Side-chain swaps in an antibody Fv against a Propionibacteriales carrier domain

The target is a carrier domain-containing protein from Propionibacteriales, possibly a single domain of it.

Target sequence: MTLPTPDITSVTTQDAWDAELRSALDGLLADDALAAAFAAPDSDVFALGLDSVRAFELLDRLLDAGADIDFGEFTRRPTVSYLREQGLQIQP

Starting Fv, numbered sequentially along each chain: VH: EVQLVESGGGLVQPGGSLRLSCAASGFTFRHRTMTWVRQAPGKGLEWVSVINKGGSTDYADSVKGRFTISRHNSKNTLFLQMNSLRAEDTAVYYCARPHFPGIMDVWGQGTTVTVSS VL: DIQMTQSPSSLSASVGDRVTITCRASQSIEDYLNWYQQKPGKAPKLLIFAASFFFTGAPSRFSGSGSGTDFTLTISSLQPEDFATYYCQQGYDTVPVTFGQGTKLEIK

Every structure and every effect on binding described here is a computed prediction, not a measurement.

Design 1 applies light-chain D31E/Y32K to the starting Fv, and the modelled interaction gets stronger. In CDR-L1, Y32 hydrogen-bonds to target D70 and R76 and rests against D70 and G72. K32 replaces this with a salt bridge to D70, while E31 keeps the bridge that D31 makes to R76. Each new side chain also lies near a like charge, but pairing both target charges plausibly outweighs that. Both swaps are kept, and this design becomes the reference.

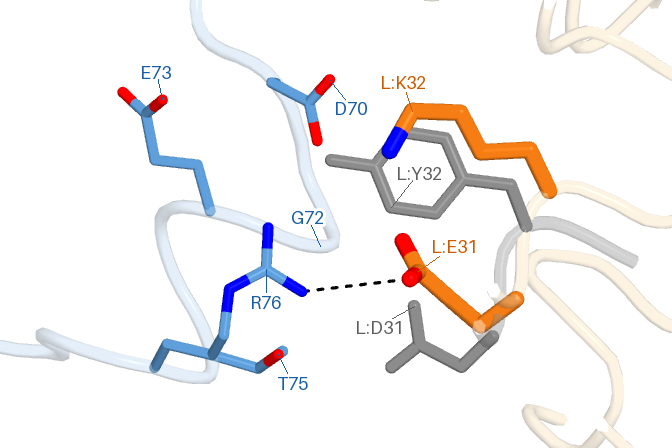
Light-chain D31E/Y32K near target D70, G72 and R76, with old side chains gray, new ones orange and target residues blue. Dashes in these pictures mark polar contacts in a single prediction; the discussion ignores those that don't recur across predictions.

Design 2 adds heavy-chain P101A and light-chain A50F, which leave the modelled interaction about level with the reference. In CDR-H3, alanine gives up the proline's contact with target D70. In CDR-L2, phenylalanine lies against target F71 and G72, where alanine only grazes F71. Heavy-chain K53 also loses its links to target G66 and D68. Gains and losses may cancel, and neither swap is kept.

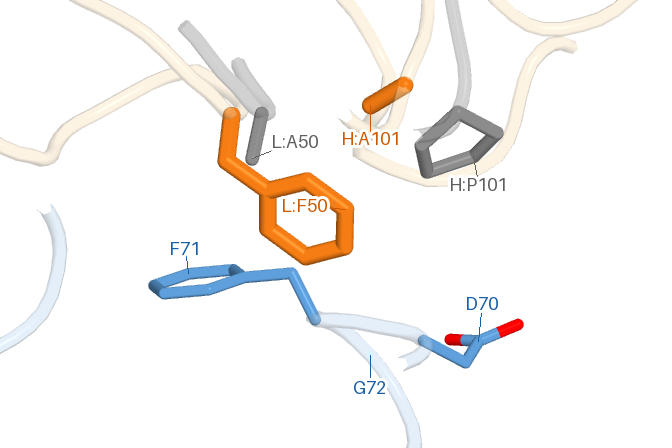
Heavy-chain P101A and light-chain A50F beside target D70, F71 and G72.

Design 3 tries heavy-chain R97Y with light-chain F53N. The modelled interaction gets much weaker, and no reliable pose emerges. In the reference, R97 in CDR-H3 forms a salt bridge with target D60, and F53 in CDR-L2 sits against target S52 and F71. Tyrosine lacks the charge and asparagine lacks the hydrophobic ring, so either loss could be responsible.

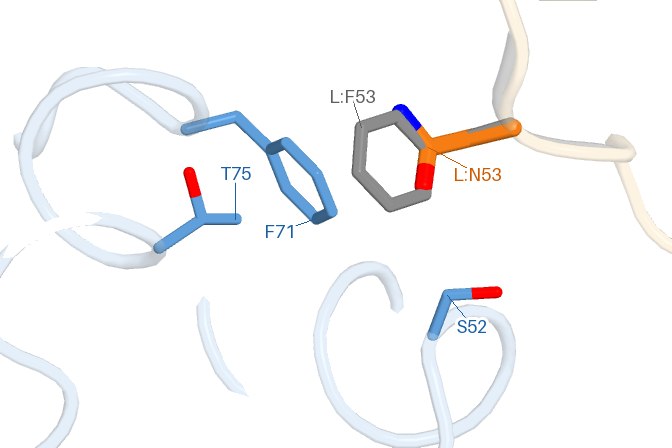
Light-chain F53N, laid onto the reference pose, with target S52, F71 and T75.

With heavy-chain R32G/H99R, design 4 strengthens the modelled interaction. Glycine in CDR-H1 gives up the salt bridges from R32 to target D60 and D64. In CDR-H3, H99 lies along target F56, L59, D60 and L63 and hydrogen-bonds to the backbone there; R99 keeps the contacts with F56 and L63 and makes a salt bridge to D60. Heavy-chain T28 gains a hydrogen bond to target D64, H31 gains one to the backbone of target L63, and F100 reaches target F56.

Arginine seems to suit position 99 because its long stem can cover hydrophobic residues while its tip meets the acid. Removing R32 may make room for it, though the two effects cannot be separated. This design is the new reference, and it retains light-chain D31E/Y32K.

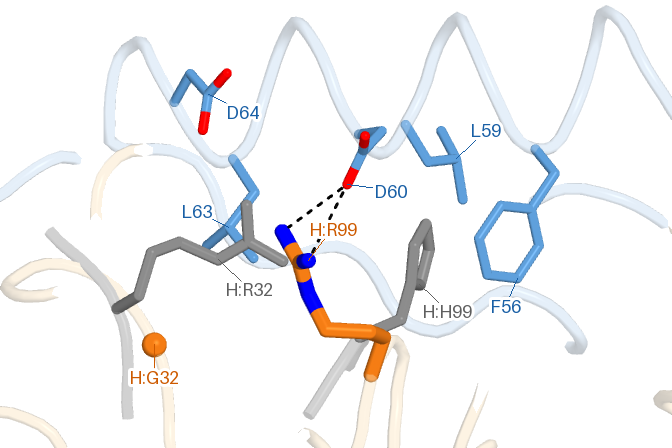
Heavy-chain R32G/H99R with target F56, L59, D60, L63 and D64.

Design 5 carries light-chain K32Y/F53T, and its modelled interaction is far weaker, with the Fv no longer placed convincingly. Tyrosine cannot make the lysine's salt bridge to target D70. Threonine is too small to replace F53, which in the current reference touches target F46, S52, F71 and T75. Since the starting Fv docks with Y32, the missing ring is the likelier cause.

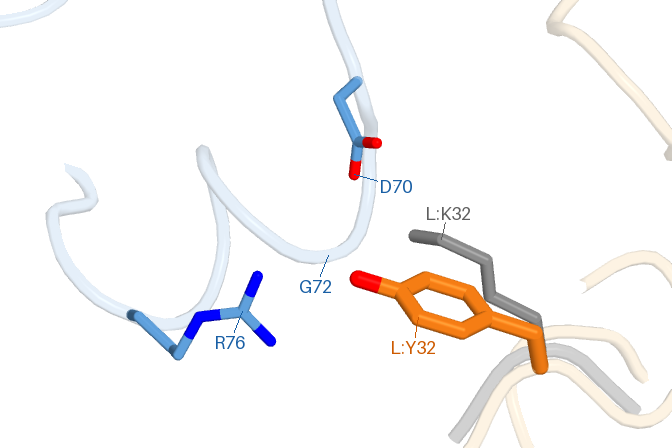
Light-chain K32Y, laid onto the reference pose, near target D70, G72 and R76.

Light-chain E31D/F53E, in design 6, sharply weakens the modelled interaction and leaves the pose uncertain. Aspartate shortens the side chain that pairs with target R76, but it makes that same bridge in the starting Fv. Suspicion therefore falls more on E53, which would put a charge against target F46 and F71, where phenylalanine offers a matching nonpolar face.

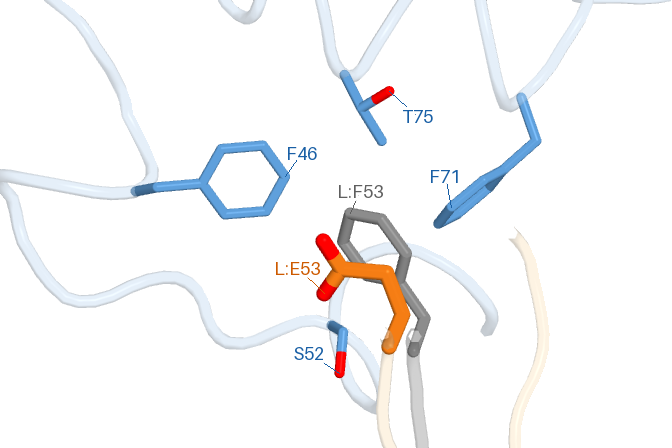
Light-chain F53E among target F46, S52, F71 and T75.

Design 7 introduces heavy-chain H31R/F100R. The modelled interaction gets much weaker, with no dependable binding geometry. In the reference, H31 in CDR-H1 hydrogen-bonds to the backbone of target L63 and D64. F100 in CDR-H3 nestles among target F56, L59, D60, L63 and F71, and its backbone hydrogen-bonds to that of F71. Although acids are nearby, arginine probably fits poorly in this mostly hydrophobic site, and R31 may also disturb the histidine's hydrogen bonds.

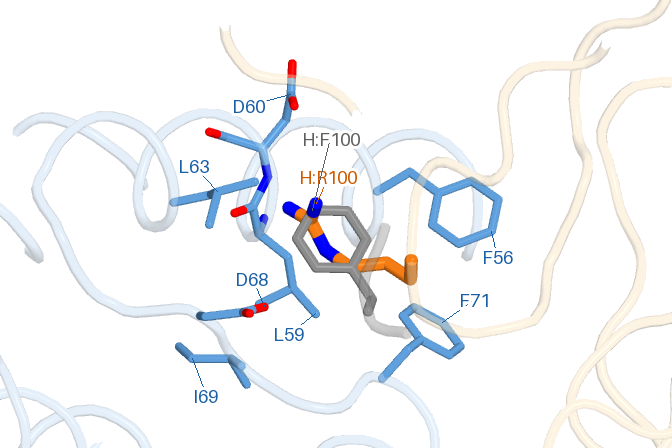
Heavy-chain F100R with target residues including F56, L59, L63 and F71.

For design 8, heavy-chain G102H is paired with light-chain K32E, and the modelled interaction weakens greatly. Neither glycine nor histidine at 102 makes a lasting contact with the target. The charge reversal at light-chain 32 trades the salt bridge to target D70 for one to R76 and leaves an acid beside D70. Light-chain E30 also pairs with R76, while heavy-chain T28 loses target D64. This suggests that extra bridges to R76 cannot substitute for a partner to D70, although replacing glycine could also strain CDR-H3.

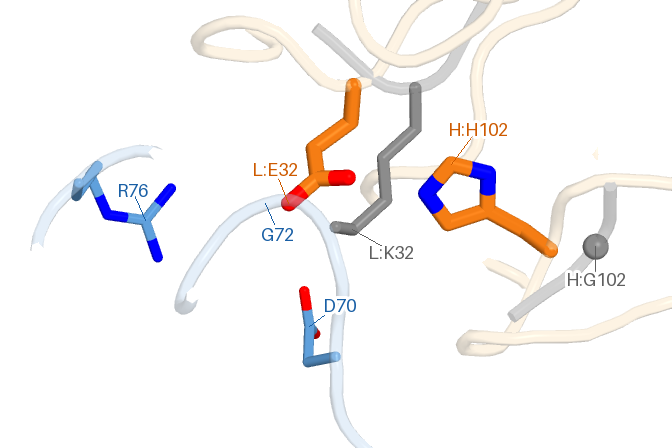
Light-chain K32E and heavy-chain G102H, shown with target D70, G72 and R76.

Design 9, heavy-chain R97K/P101A, has a far weaker modelled interaction than the reference. Lysine keeps the positive charge but does not hold the salt bridge to target D60, and alanine again lets go of D70. Heavy-chain T28 loses target D64 as well, and H31 loses its hydrogen bond to the L63 backbone. P101A is also part of the neutral design 2, albeit in a different background, which points toward a need for arginine's reach and broad charged tip at 97.

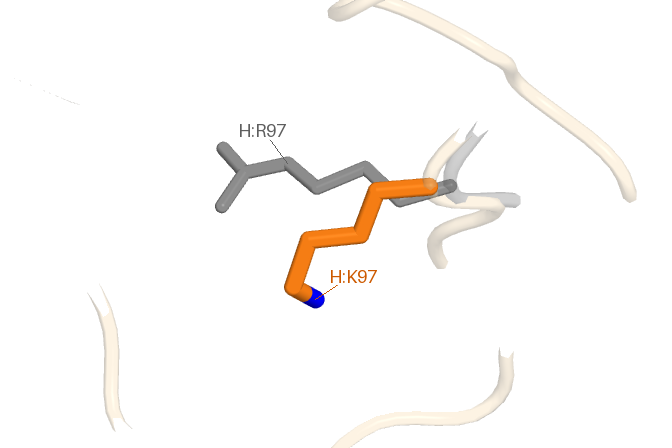
Heavy-chain R97K, with the reference Fv laid onto the new pose and no target residue close enough to draw.

Design 10 swaps in heavy-chain T28I/D105F. A large drop in the modelled interaction follows, and the pose is unresolved. Isoleucine lacks the hydroxyl with which T28 in CDR-H1 can hydrogen-bond to target D64. In CDR-H3, D105 touches target F56 and lies near the like charge of D60, so phenylalanine might look a better match. Any such benefit is not seen; the ring may be too bulky, or the lost hydrogen bond may dominate.

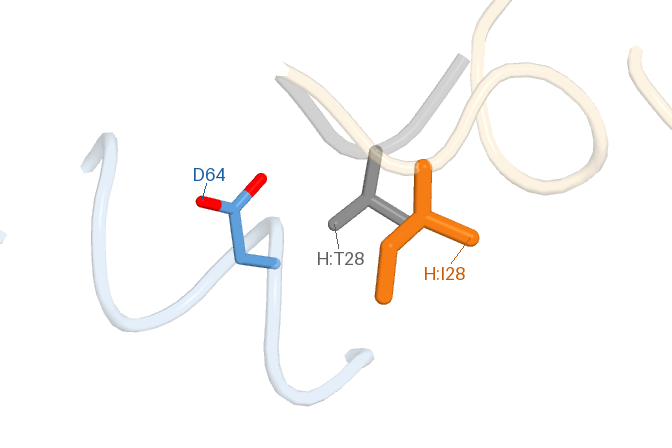
Heavy-chain T28I, laid onto the reference pose, beside target D64.

In design 11, heavy-chain F100A/D105N makes the modelled interaction much weaker and yields no trustworthy complex. Asparagine would remove the like-charge pairing with target D60 at little change in size. Alanine, however, would vacate most of the space that F100 fills between target F56, L59, L63 and F71. That cavity is the more obvious explanation, though D105 may also help shape its loop.

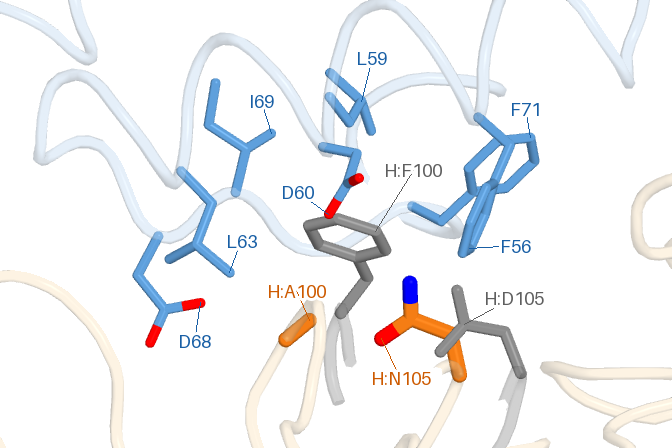
Heavy-chain F100A/D105N with target residues including F56, L59, D60, L63 and F71.

Design 12 tests light-chain E31Q/F53M, and the modelled interaction gets much weaker. Neutral glutamine loses both the salt bridge to target R76 and the contact with G72. Methionine still touches target S52, F71 and T75 but misses F46, and light-chain A50 comes away from F71. A flexible hydrophobic chain thus appears to be only a partial stand-in for the ring, and the lost charge may account for some or much of the decline.

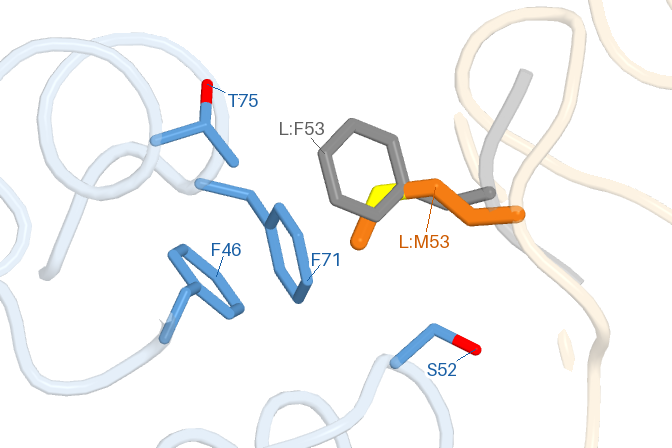
Light-chain F53M with target F46, S52, F71 and T75.

Heavy-chain F100V and light-chain E31M make up design 13. Its modelled interaction falls far below the reference, without a credible pose. Valine is hydrophobic but short and branched, so it probably cannot span the site between target F56 and F71. Methionine offers target R76 no opposite charge. The swaps affect separate patches, and their shares of the loss are unknown.

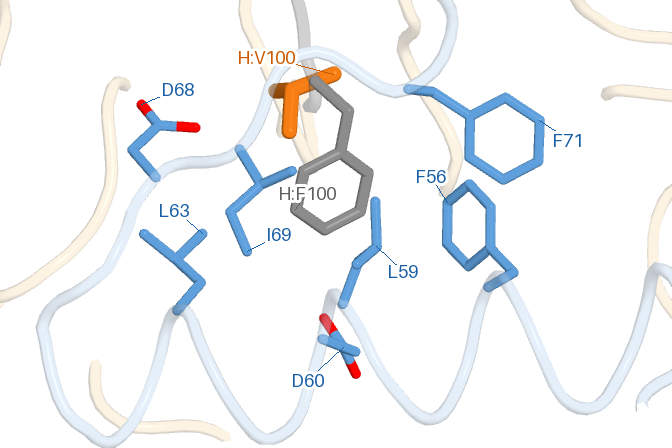
Heavy-chain F100V, laid onto the reference pose, near target F56, L59, L63 and F71.

Design 14 changes CDR-L2 with light-chain A50W/F54H, and the modelled interaction gets weaker. Tryptophan extends the alanine's contact with target F71 to G72, and H54 preserves the hydrogen bond from the binder's backbone to target S52. Next door, however, light-chain E31 and K32 lose their salt bridges to target R76 and D70. The large indole may push those pairs apart, at a cost that the added surface does not repay.

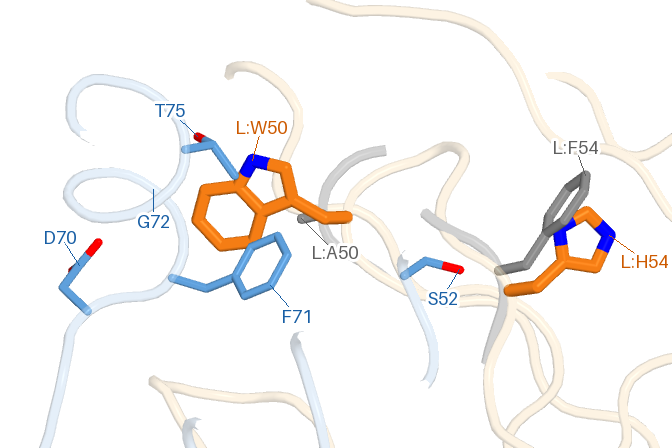
Light-chain A50W/F54H with target S52, D70, F71, G72 and T75.

Design 15 combines heavy-chain F100L with light-chain K32G. The modelled interaction is much weaker, and the placement of the Fv is unreliable. Leucine keeps hydrophobic bulk but lacks a flat ring to set against target F56 and F71. Glycine removes the side chain that pairs with target D70. With both changed at once, it remains open whether leucine alone would serve.

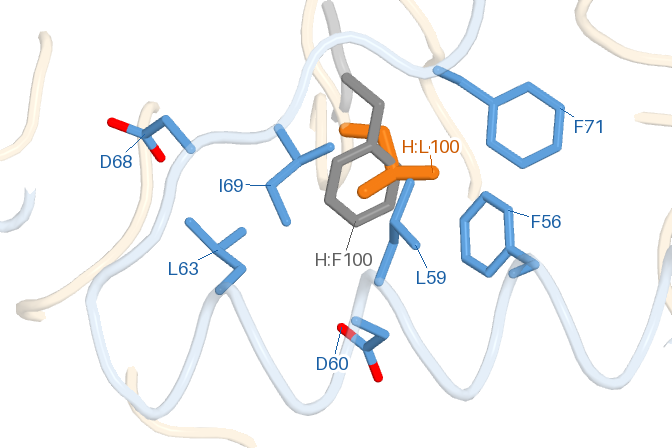
Heavy-chain F100L among target residues including F56, L59, L63 and F71.

Design 16 brings in heavy-chain K53A and light-chain F49S, which weaken the modelled interaction greatly and give no settled pose. K53 in CDR-H2 only brushes target G66 in the reference, so it has little contact to lose. F49, a framework residue, lies against both target F56 and F71. Replacing that ring with a small polar serine is the more plausible cause.

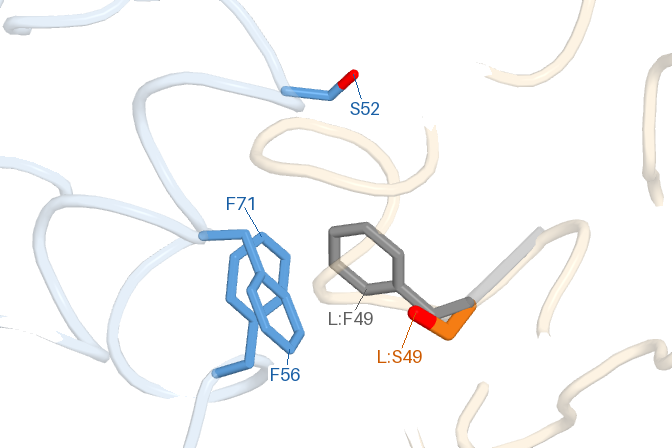
Light-chain F49S, laid onto the reference pose, with target S52, F56 and F71.

The best overall is design 4, which carries light-chain D31E/Y32K and heavy-chain R32G/H99R. Its modelled interaction is far stronger than that of the starting Fv, and its interface is predicted with confidence.

Final Fv: VH: EVQLVESGGGLVQPGGSLRLSCAASGFTFRHGTMTWVRQAPGKGLEWVSVINKGGSTDYADSVKGRFTISRHNSKNTLFLQMNSLRAEDTAVYYCARPRFPGIMDVWGQGTTVTVSS VL: DIQMTQSPSSLSASVGDRVTITCRASQSIEEKLNWYQQKPGKAPKLLIFAASFFFTGAPSRFSGSGSGTDFTLTISSLQPEDFATYYCQQGYDTVPVTFGQGTKLEIK

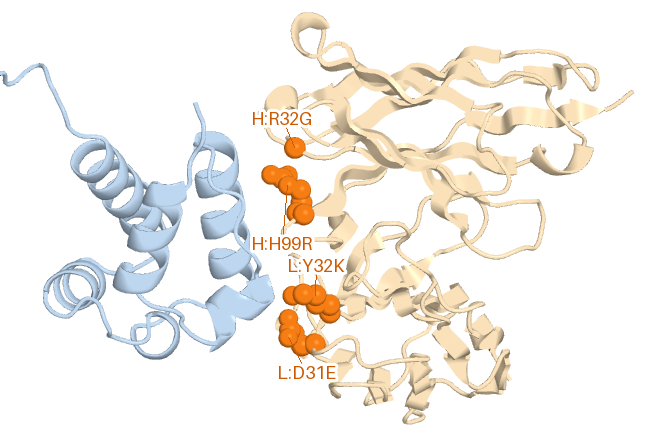
The final complex, with the target pale blue, the Fv pale orange and the side chains that differ from the start as orange spheres.

Because all swaps come in pairs, preferences at single positions are inferences. The predictions favor aromatic cover for the target's hydrophobic surface: heavy-chain F100 among target F56, L59, L63 and F71, light-chain F49 against F56 and F71, and light-chain F53 against F46 and F71. Around this core they favor matched charges, with arginines at heavy-chain 97 and 99 for target D60, lysine at light-chain 32 for D70, and an acid at light-chain 31 for R76. Hydrogen-bonding side chains at heavy-chain 28 and 31 suit the edge at target L63 and D64, and glycine at heavy-chain 32 works alongside R99.

The predictions argue against replacing those phenylalanines with smaller, polar or charged residues, treating lysine as equivalent to arginine at heavy-chain 97, neutralizing or reversing the charges at light-chain 31 and 32, and adding so much bulk at light-chain 50 that the neighboring salt bridges come apart.